User: What surface does this nanobody cover on its target, a bacterial transcriptional regulator?

Target: MAEVLSALADPTRRRILDALAAHGEATATVLATELPVSRQAIVKHLGVLDQAGLVAGHRAGREARYRVIPERLGITARWMDRLAADWDTRLSVIKQLAEDPAADTPPAESRASEQPKAP

Starting binder: QVQLQESGGGLVQPGGSLRLSCAASGFTGFFPIMSWVRQAPGEGREWVSVITFFGSLIYYVDSVKGRFTIARDNVKNTLYLLMDSLKSDDTAVYYCAKTRTFRATGDADYWGQGTQVTVSS

Predicted structure:
């Protein structure tokens, strides 16, 4: 499970998973047309996702085609929920100790355009 | 046996807001892609919005852009549609669907029963 959580910590790998799901199946070349990363970087990310069991690749022609393994993601979501609850407890304690206006004013909030963790 | 159950529909005045929910049950995995589809009386089905698992890809039909917001809670297996600035043209039965691809097509594995949204003065 630690390998899966580590693989999903990277936002680019999460975007790759969504893009694969959207296509059903895709090559690194196709993904490179849609993501702001090089084809070489996508190949490396797909390797990490494959090692974690989150994608499966097979050769169909000149390039490997990849797809998401949905069952692995369902288990991971339950793990992430448990970890988030633990972090919320830890963050509550840190927030109490660091109750300081300067600590609460991070740079501009542009996360509204992403899928929020809690709407 | 997978079930999708919509709720949150109702009667609302133009300019009003509604929040639709769709609870998924009876499955062992998760849905990589979920959609909202609507059907007005005498019309075909229209793909309103589509969302991927992490939400990094989202589609809205042009007529609802800026007014509707799709969201999902993967822990609760719940899909939402937040509808603001509602118009009479939004009157329809709204269906939640588990779709196979991001394309706005009839490739859905499961459909809910639908929830009625009526916008009238």
């Amino acid at each position: 499970m630690a390998e899966v959580l580590s693989a999903l910590a990277d936002p680019t790998r999460r975007r790759i998973l969504d893009a694969l799901a959207a296509h059903g199946e895709a090559t690194a070349t196709v993904l490179a047309t849609e993501l702001p990363v090089s084809r070489q970087a996508i190949v490396k990310h797909l390797g990490v996702l494959d090692q974690a069991g989150l994608v499966a690749g097979h050769r169909a022609g000149r390039e490997a085609r990849y797809r998401v393994i949905p069952e692995r993601l369902g288990i991971t979501a339950r793990w992430m929920d448990r970890l988030a609850a633990d972090w919320d407890t830890r963050l509550s304690v840190i927030k109490q100790l660091a109750e300081d206006p300067a600590a609460d004013t991070p740079p501009a909030e542009s996360r509204a355009s992403e899928q929020p963790k809690a709407p | 046996q997978v079930q999708l159950q919509e709720s949150g529909g109702g009667l609302v005045q133009p300019g009003g807001s509604l929040r639709l929910s769709c609870a998924a049950s009876g499955f062992t995995g998760f849905f990589p892609i979920m959609s909202w589809v609507r059907q007005a009386p005498g019309e075909g089905r229209e793909w309103v919005s589509v969302i991927t698992f992490f939400g990094s890809l989202i589609y809205y039909v042009d007529s609802v852009k800026g007014r509707f917001t799709i969201a999902r809670d993967n822990v609760k297996n719940t899909l939402y549609l937040l509808m603001d600035s509602l118009k009479s043209d939004d009157t329809a039965v709204y269906y939640c669907a588990k779709t196979r691809t991001f394309r706005a097509t009839g490739d859905a594995d499961y459909w809910g029963q639908g929830t009625q949204v009526t916008v009238s003065s």

Model: It covers a mostly helical surface around target D18, with nonpolar patches at A21, A22, P70 and L73. The binder's CDR2 loop hydrogen-bonds to D18, while CDR1 and CDR3 rest on those patches. Numbering is sequential along each chain, not an antibody scheme. All structures and binding outcomes here are computed predictions, not measurements.

User: Does the binder with F30I, F54E and F102L bind more tightly?

Model: No, predicted binding is far weaker, with no reliable pose. Three binder rings that contact the target disappear. F54 lies against target L8, R14, L17 and D18, so glutamate there may repel D18, though no single change can be blamed.

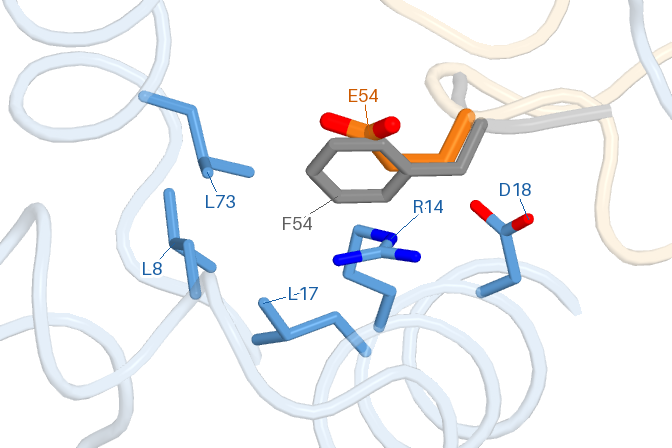
F54E overlaid on the earlier pose near target L8, R14, L17 and D18, with the old side chain gray, the new orange and target residues blue. Throughout, dashed lines are the polar contacts of just the one model drawn; some don't hold up in repeat predictions, and the text doesn't count them.

User: Do I51Y, F53M and R100N improve affinity?

Model: No, predicted affinity drops sharply, and the binder cannot be placed confidently. Beforehand, its F53 backbone bonds to target D18, R100 grazes A21, and I51 has no lasting contact. The changes may distort CDR2.

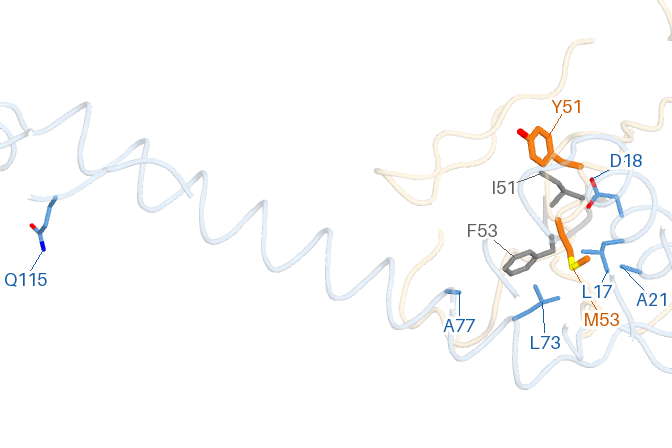
F53M and I51Y, with target L17, D18, A21 and L73.

User: Does L57P hurt or help?

Model: It hurts badly in the prediction, leaving no dependable pose. Binder L57 only brushes target D18, A19 and A22, so proline's rigid backbone may be disturbing the adjoining loop.

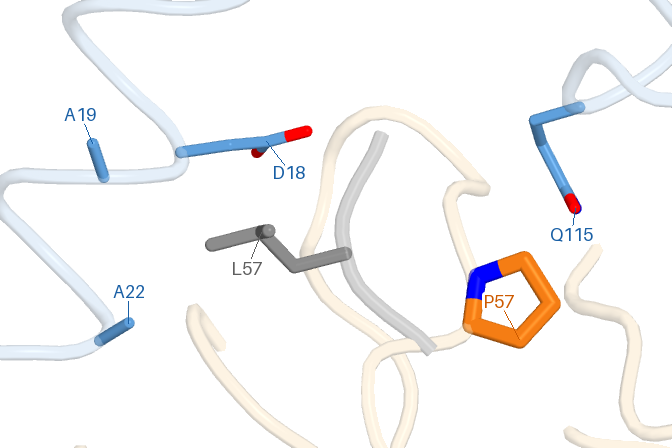
L57P overlaid on the earlier pose, near target D18, A19 and A22.

User: Is binding tighter with I51T, F54L and L57F?

Model: No, modelled binding is weaker. Binder L54 loses the ring's contact with target L8, F57 settles against D18 and A19, and T51 stays off the interface. The binder shifts, bringing its D73 near target D81. That repulsion or the lost contact may outweigh the new packing.

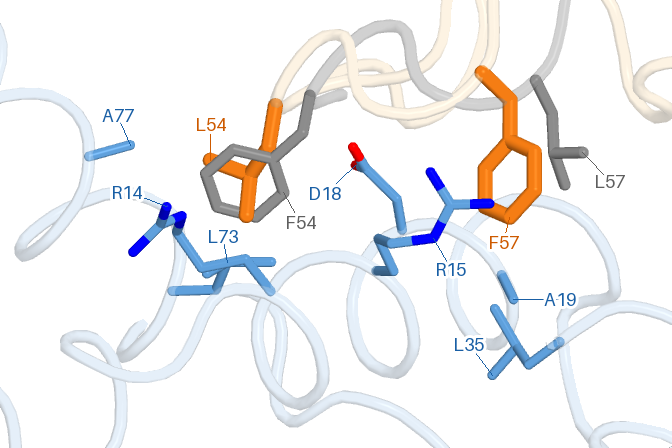
F54L and L57F, with target R14, R15, D18 and A19.

User: Does L57R improve affinity?

Model: No, expected affinity falls steeply, and no convincing pose emerges. A long, charged side chain may suit the space beside target A19 and A22 poorly, although leucine's light contacts there explain little.

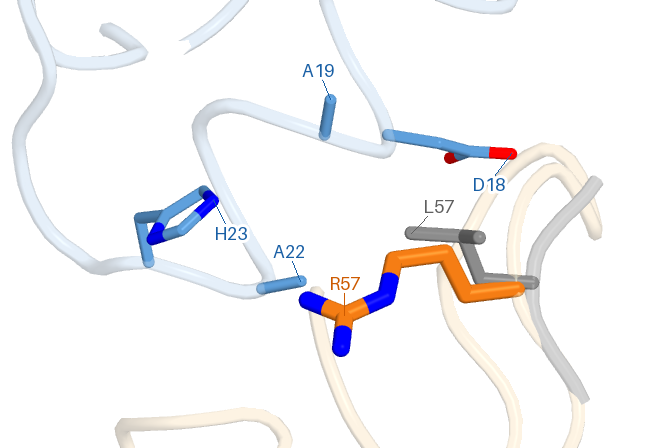
L57R overlaid on the earlier pose, near target D18, A19, A22 and H23.

User: Do F30N, P32V, G55L and T101S hurt or help?

Model: They greatly hurt predicted binding, leaving the pose uncertain. The candidate gives up the F30 ring on target P70 and L73, and the flexible G55, whose backbone bonds to D18. Either could matter, as could the lighter contacts of binder P32 and T101.

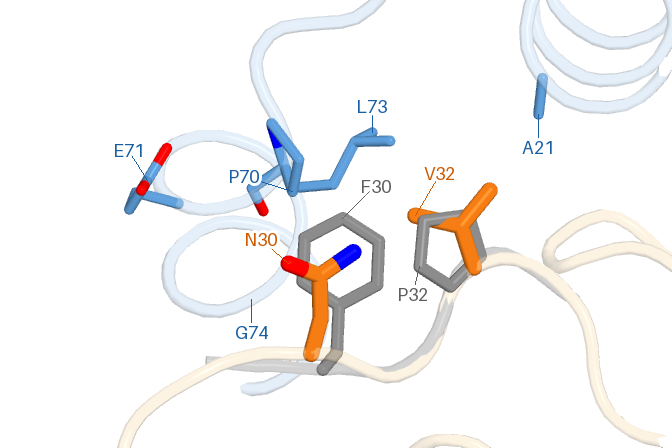
F30N and P32V overlaid on the earlier pose, near target A21, P70 and L73.

User: Does the I33W candidate bind more tightly?

Model: No, computed binding is weaker. Binder I33 rests on target A21, whereas tryptophan sits on A22. The pose moves and binder G55 loses its hydrogen bond to D18, suggesting that the bulk displaces CDR2.

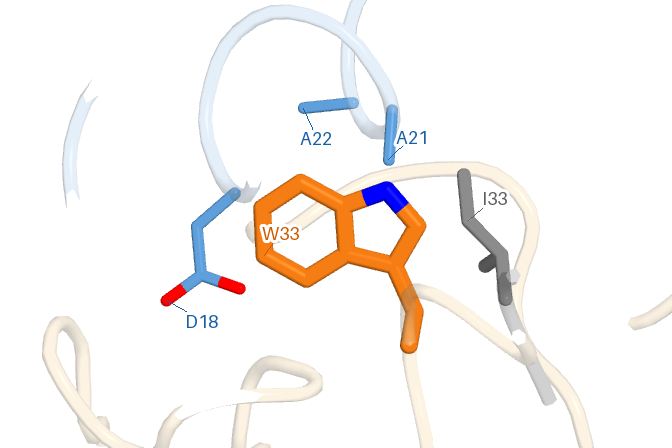
I33W, with target D18, A21 and A22.

User: Does S56T improve affinity?

Model: Yes, predicted affinity improves, and this becomes the working design. Like serine, threonine lies against target R15 and D18 and bonds to D18 through both backbone and side chain. The unchanged contacts don't explain the gain, but its branched side chain may steady the loop.

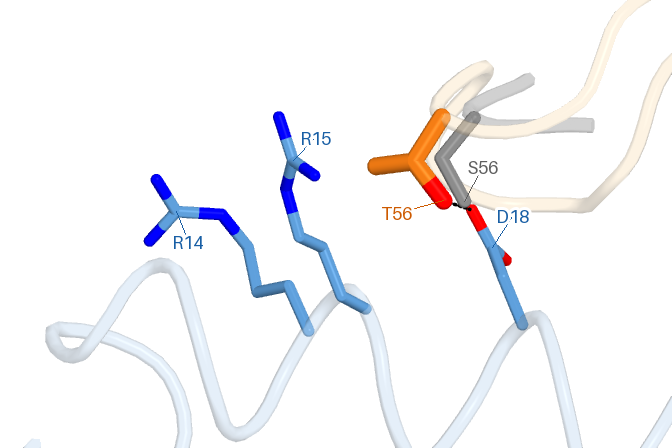
S56T, with target R14, R15 and D18.

User: Do T28K, F30L and P32L hurt or help?

Model: They help in the prediction, and all three join the working design. Binder P32 only grazes target A21, but L32 fits against A21, V68 and P70. L30 trades the ring's packing on L73 and G74 for a light touch on P70, K28 brushes R78, and binder F102 gains a backbone hydrogen bond to A22. Filling the nonpolar patch with L32 is a plausible cause, though not an isolated one.

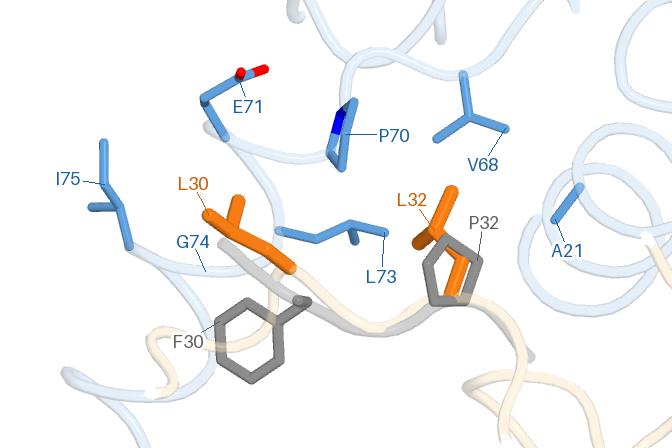
F30L and P32L, with target A21, V68, P70 and L73.

User: Is binding tighter with K28T, L32G, T52S and T56S?

Model: No, it is predicted to be much weaker. Both serines still bond to target D18, but glycine abandons the A21, V68 and P70 patch, and S56 loses contact with R15. The binder shifts, also losing I33's packing on A21 and F102's bond to A22. Keeping the D18 bonds appears insufficient.

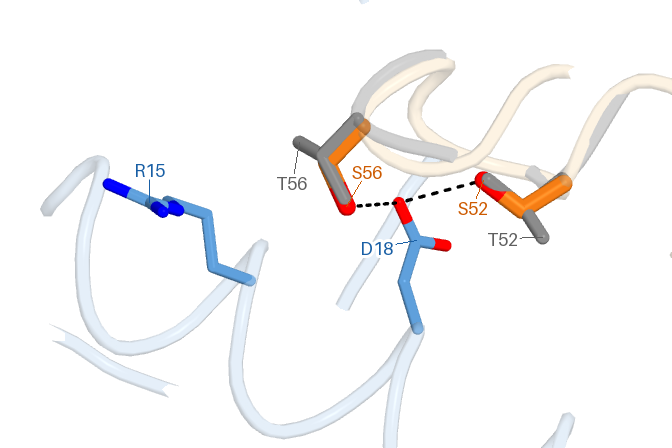
T56S and T52S near target R15 and D18, with the old binder overlaid on the new pose.

User: Does F53L improve affinity?

Model: No, computed affinity is about steady, so the change is not kept. Leucine preserves the backbone bond to target D18 and the packing on L73, suggesting the ring is dispensable. Binder L30 and V75 gain contacts with target A77 and M80, respectively, without evident benefit.

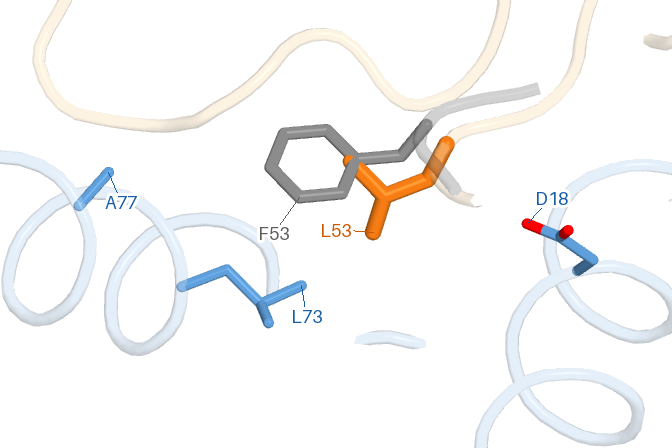
F53L, with target D18, L73 and A77.

User: Do F31P, F53L, T99G and R103T hurt or help?

Model: They help predicted binding, and all four enter the working design. Binder positions 31, 99 and 103 have no lasting target contact before or after, while L53 keeps its D18 bond but leaves L73. Binder L30 gains a backbone hydrogen bond to P70 and packing on A77, and framework V75 meets target M80. Since F53L alone is neutral, the other changes may contribute by reshaping the loops.

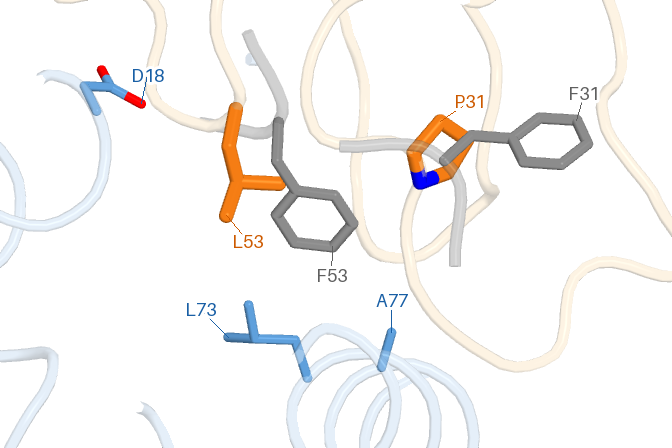
F53L and F31P, with target D18, L73 and A77.

User: Does the L32W candidate bind more tightly?

Model: No, modelled binding is far weaker. Tryptophan keeps target A21 and V68, leaves P70, reaches L17 and L73, and hydrogen-bonds to D18. But the binder moves, losing L30's bond to P70 and V75's contact with M80. The ring seems too large to fit without dislodging its neighbours.

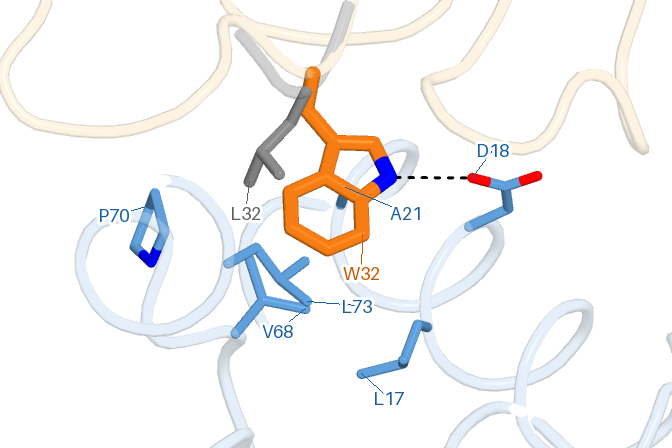
L32W, with target L17, D18, A21, V68, P70 and L73.

User: Do L32G, F54W and T101A improve affinity?

Model: No, predicted affinity plunges, with no trustworthy pose. Glycine removes the side chain covering target A21, V68 and P70, while tryptophan may crowd the site by L8 and L17. Binder T101 only skims the target beforehand. Their effects cannot be separated.

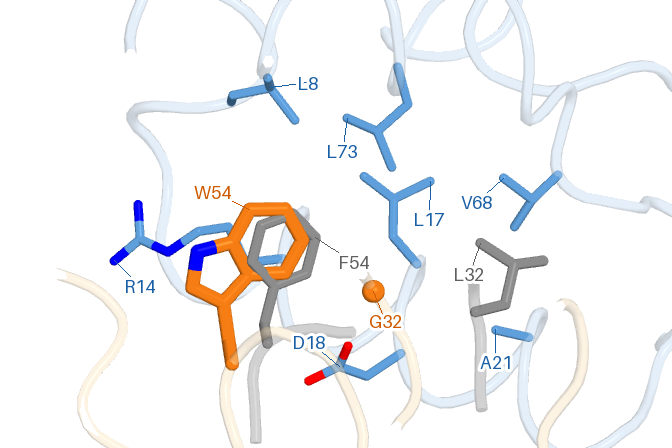
F54W and L32G, with target L8, L17, D18, A21 and V68.

User: Does G55K hurt or help?

Model: It hurts computed binding. Lysine keeps the backbone bond to target D18 and adds a salt bridge to D81. However, the pose shifts: binder L30 loses its P70 bond and L73 packing, and V75 leaves M80. The charge pair apparently fails to repay those losses.

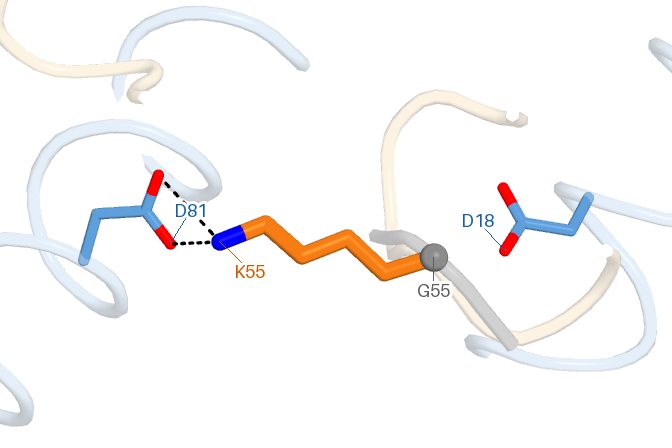
G55K near target D18 and D81, with the old binder overlaid on the new pose.

User: Is binding tighter with L32V, T52Y and F54D?

Model: No, expected binding is much weaker, and the binder's placement is unresolved. Tyrosine replaces a small residue bonded to target D18, aspartate puts negative charge near that same acid, and valine has less reach toward V68. Any of these could contribute.

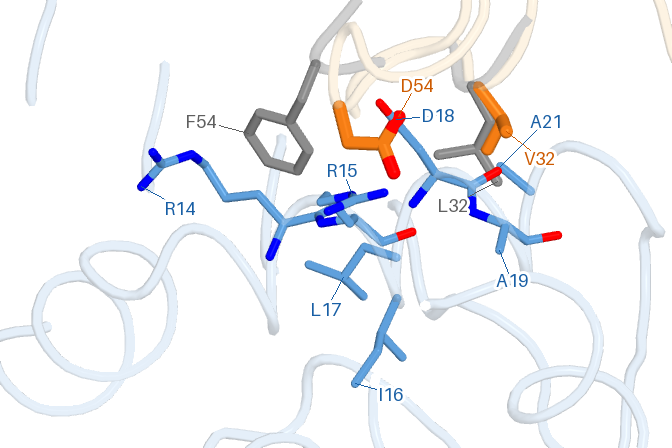
F54D and L32V overlaid on the earlier pose, near target R14, L17, D18 and A21.

User: Does L30F improve affinity?

Model: No, predicted affinity drops. Phenylalanine retains the backbone bond to target P70 and the packing on L73 and A77, and adds G74. These contacts don't account for the decline.

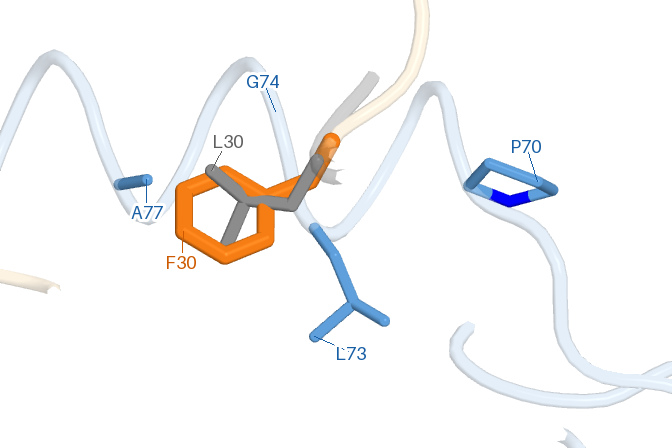
L30F, with target P70, L73, G74 and A77.

User: Do G29K, L53I and R100S hurt or help?

Model: They hurt severely in the prediction. Binder K29 turns a glancing contact into packing on target P70 and E71, with a salt bridge to E71. I53 keeps its D18 bond and S100 still grazes A21. Yet the binder shifts, losing its backbone bonds from L30 to P70 and from F102 to A22, which may matter more than the new charge pair.

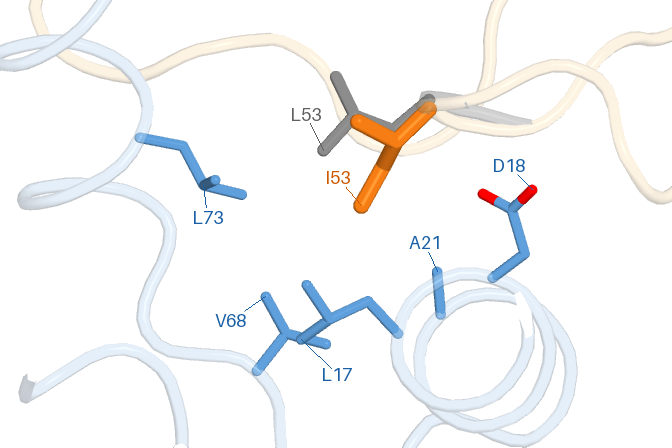
L53I near target L17, D18, A21 and L73, with the old binder overlaid on the new pose.

User: Does the candidate with T52H, L53N and F102K bind more tightly?

Model: No, modelled binding is far weaker, without a credible pose. Histidine and asparagine may upset the loop around target D18, while lysine replaces the ring resting on nonpolar A22 with a charge.

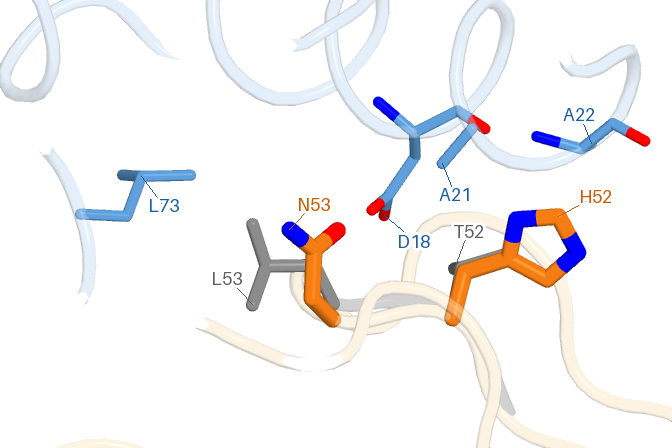
T52H and L53N overlaid on the earlier pose, near target D18, A21, A22 and L73.

User: Which design is best overall?

Model: The working design carrying T28K, F30L, F31P, P32L, F53L, S56T, T99G and R103T. It is predicted to bind far better than the starting binder, with a confidently modelled interface.

Final binder: QVQLQESGGGLVQPGGSLRLSCAASGFKGLPLIMSWVRQAPGEGREWVSVITLFGTLIYYVDSVKGRFTIARDNVKNTLYLLMDSLKSDDTAVYYCAKGRTFTATGDADYWGQGTQVTVSS

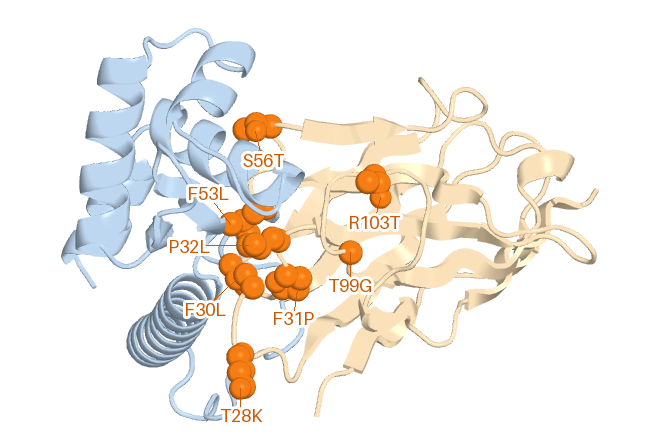
The whole final complex, with the target pale blue, the binder pale orange and side chains that differ from the start as orange spheres.

User: What does this target want from a binder?

Model: The predictions favor a CDR2 loop that surrounds target D18 with hydrogen bonds, from the backbone of binder residues 53 to 56 and the side chains of T52 and T56. Threonine outperforms serine at 56, glycine suits 55, and leucine or phenylalanine serves at 53. F54 covers target L8, R14 and L17, and every candidate replacing it fares worse, though always alongside other changes.

Around that core, they favor medium-sized nonpolar side chains: binder L30 on target L73 and A77, with its backbone bonded to P70, L32 on A21, V68 and P70, and I33 on A21. Binder F102 on target A22 and V75 on M80 and D81 complete the interface.

They disfavor tryptophan at binder 32 or 33, a return to phenylalanine at 30, proline or arginine at 57, and probably glycine at 32 or an acid at 54. Extra contacts and salt bridges bring no predicted gain when the binder shifts and gives up existing backbone bonds.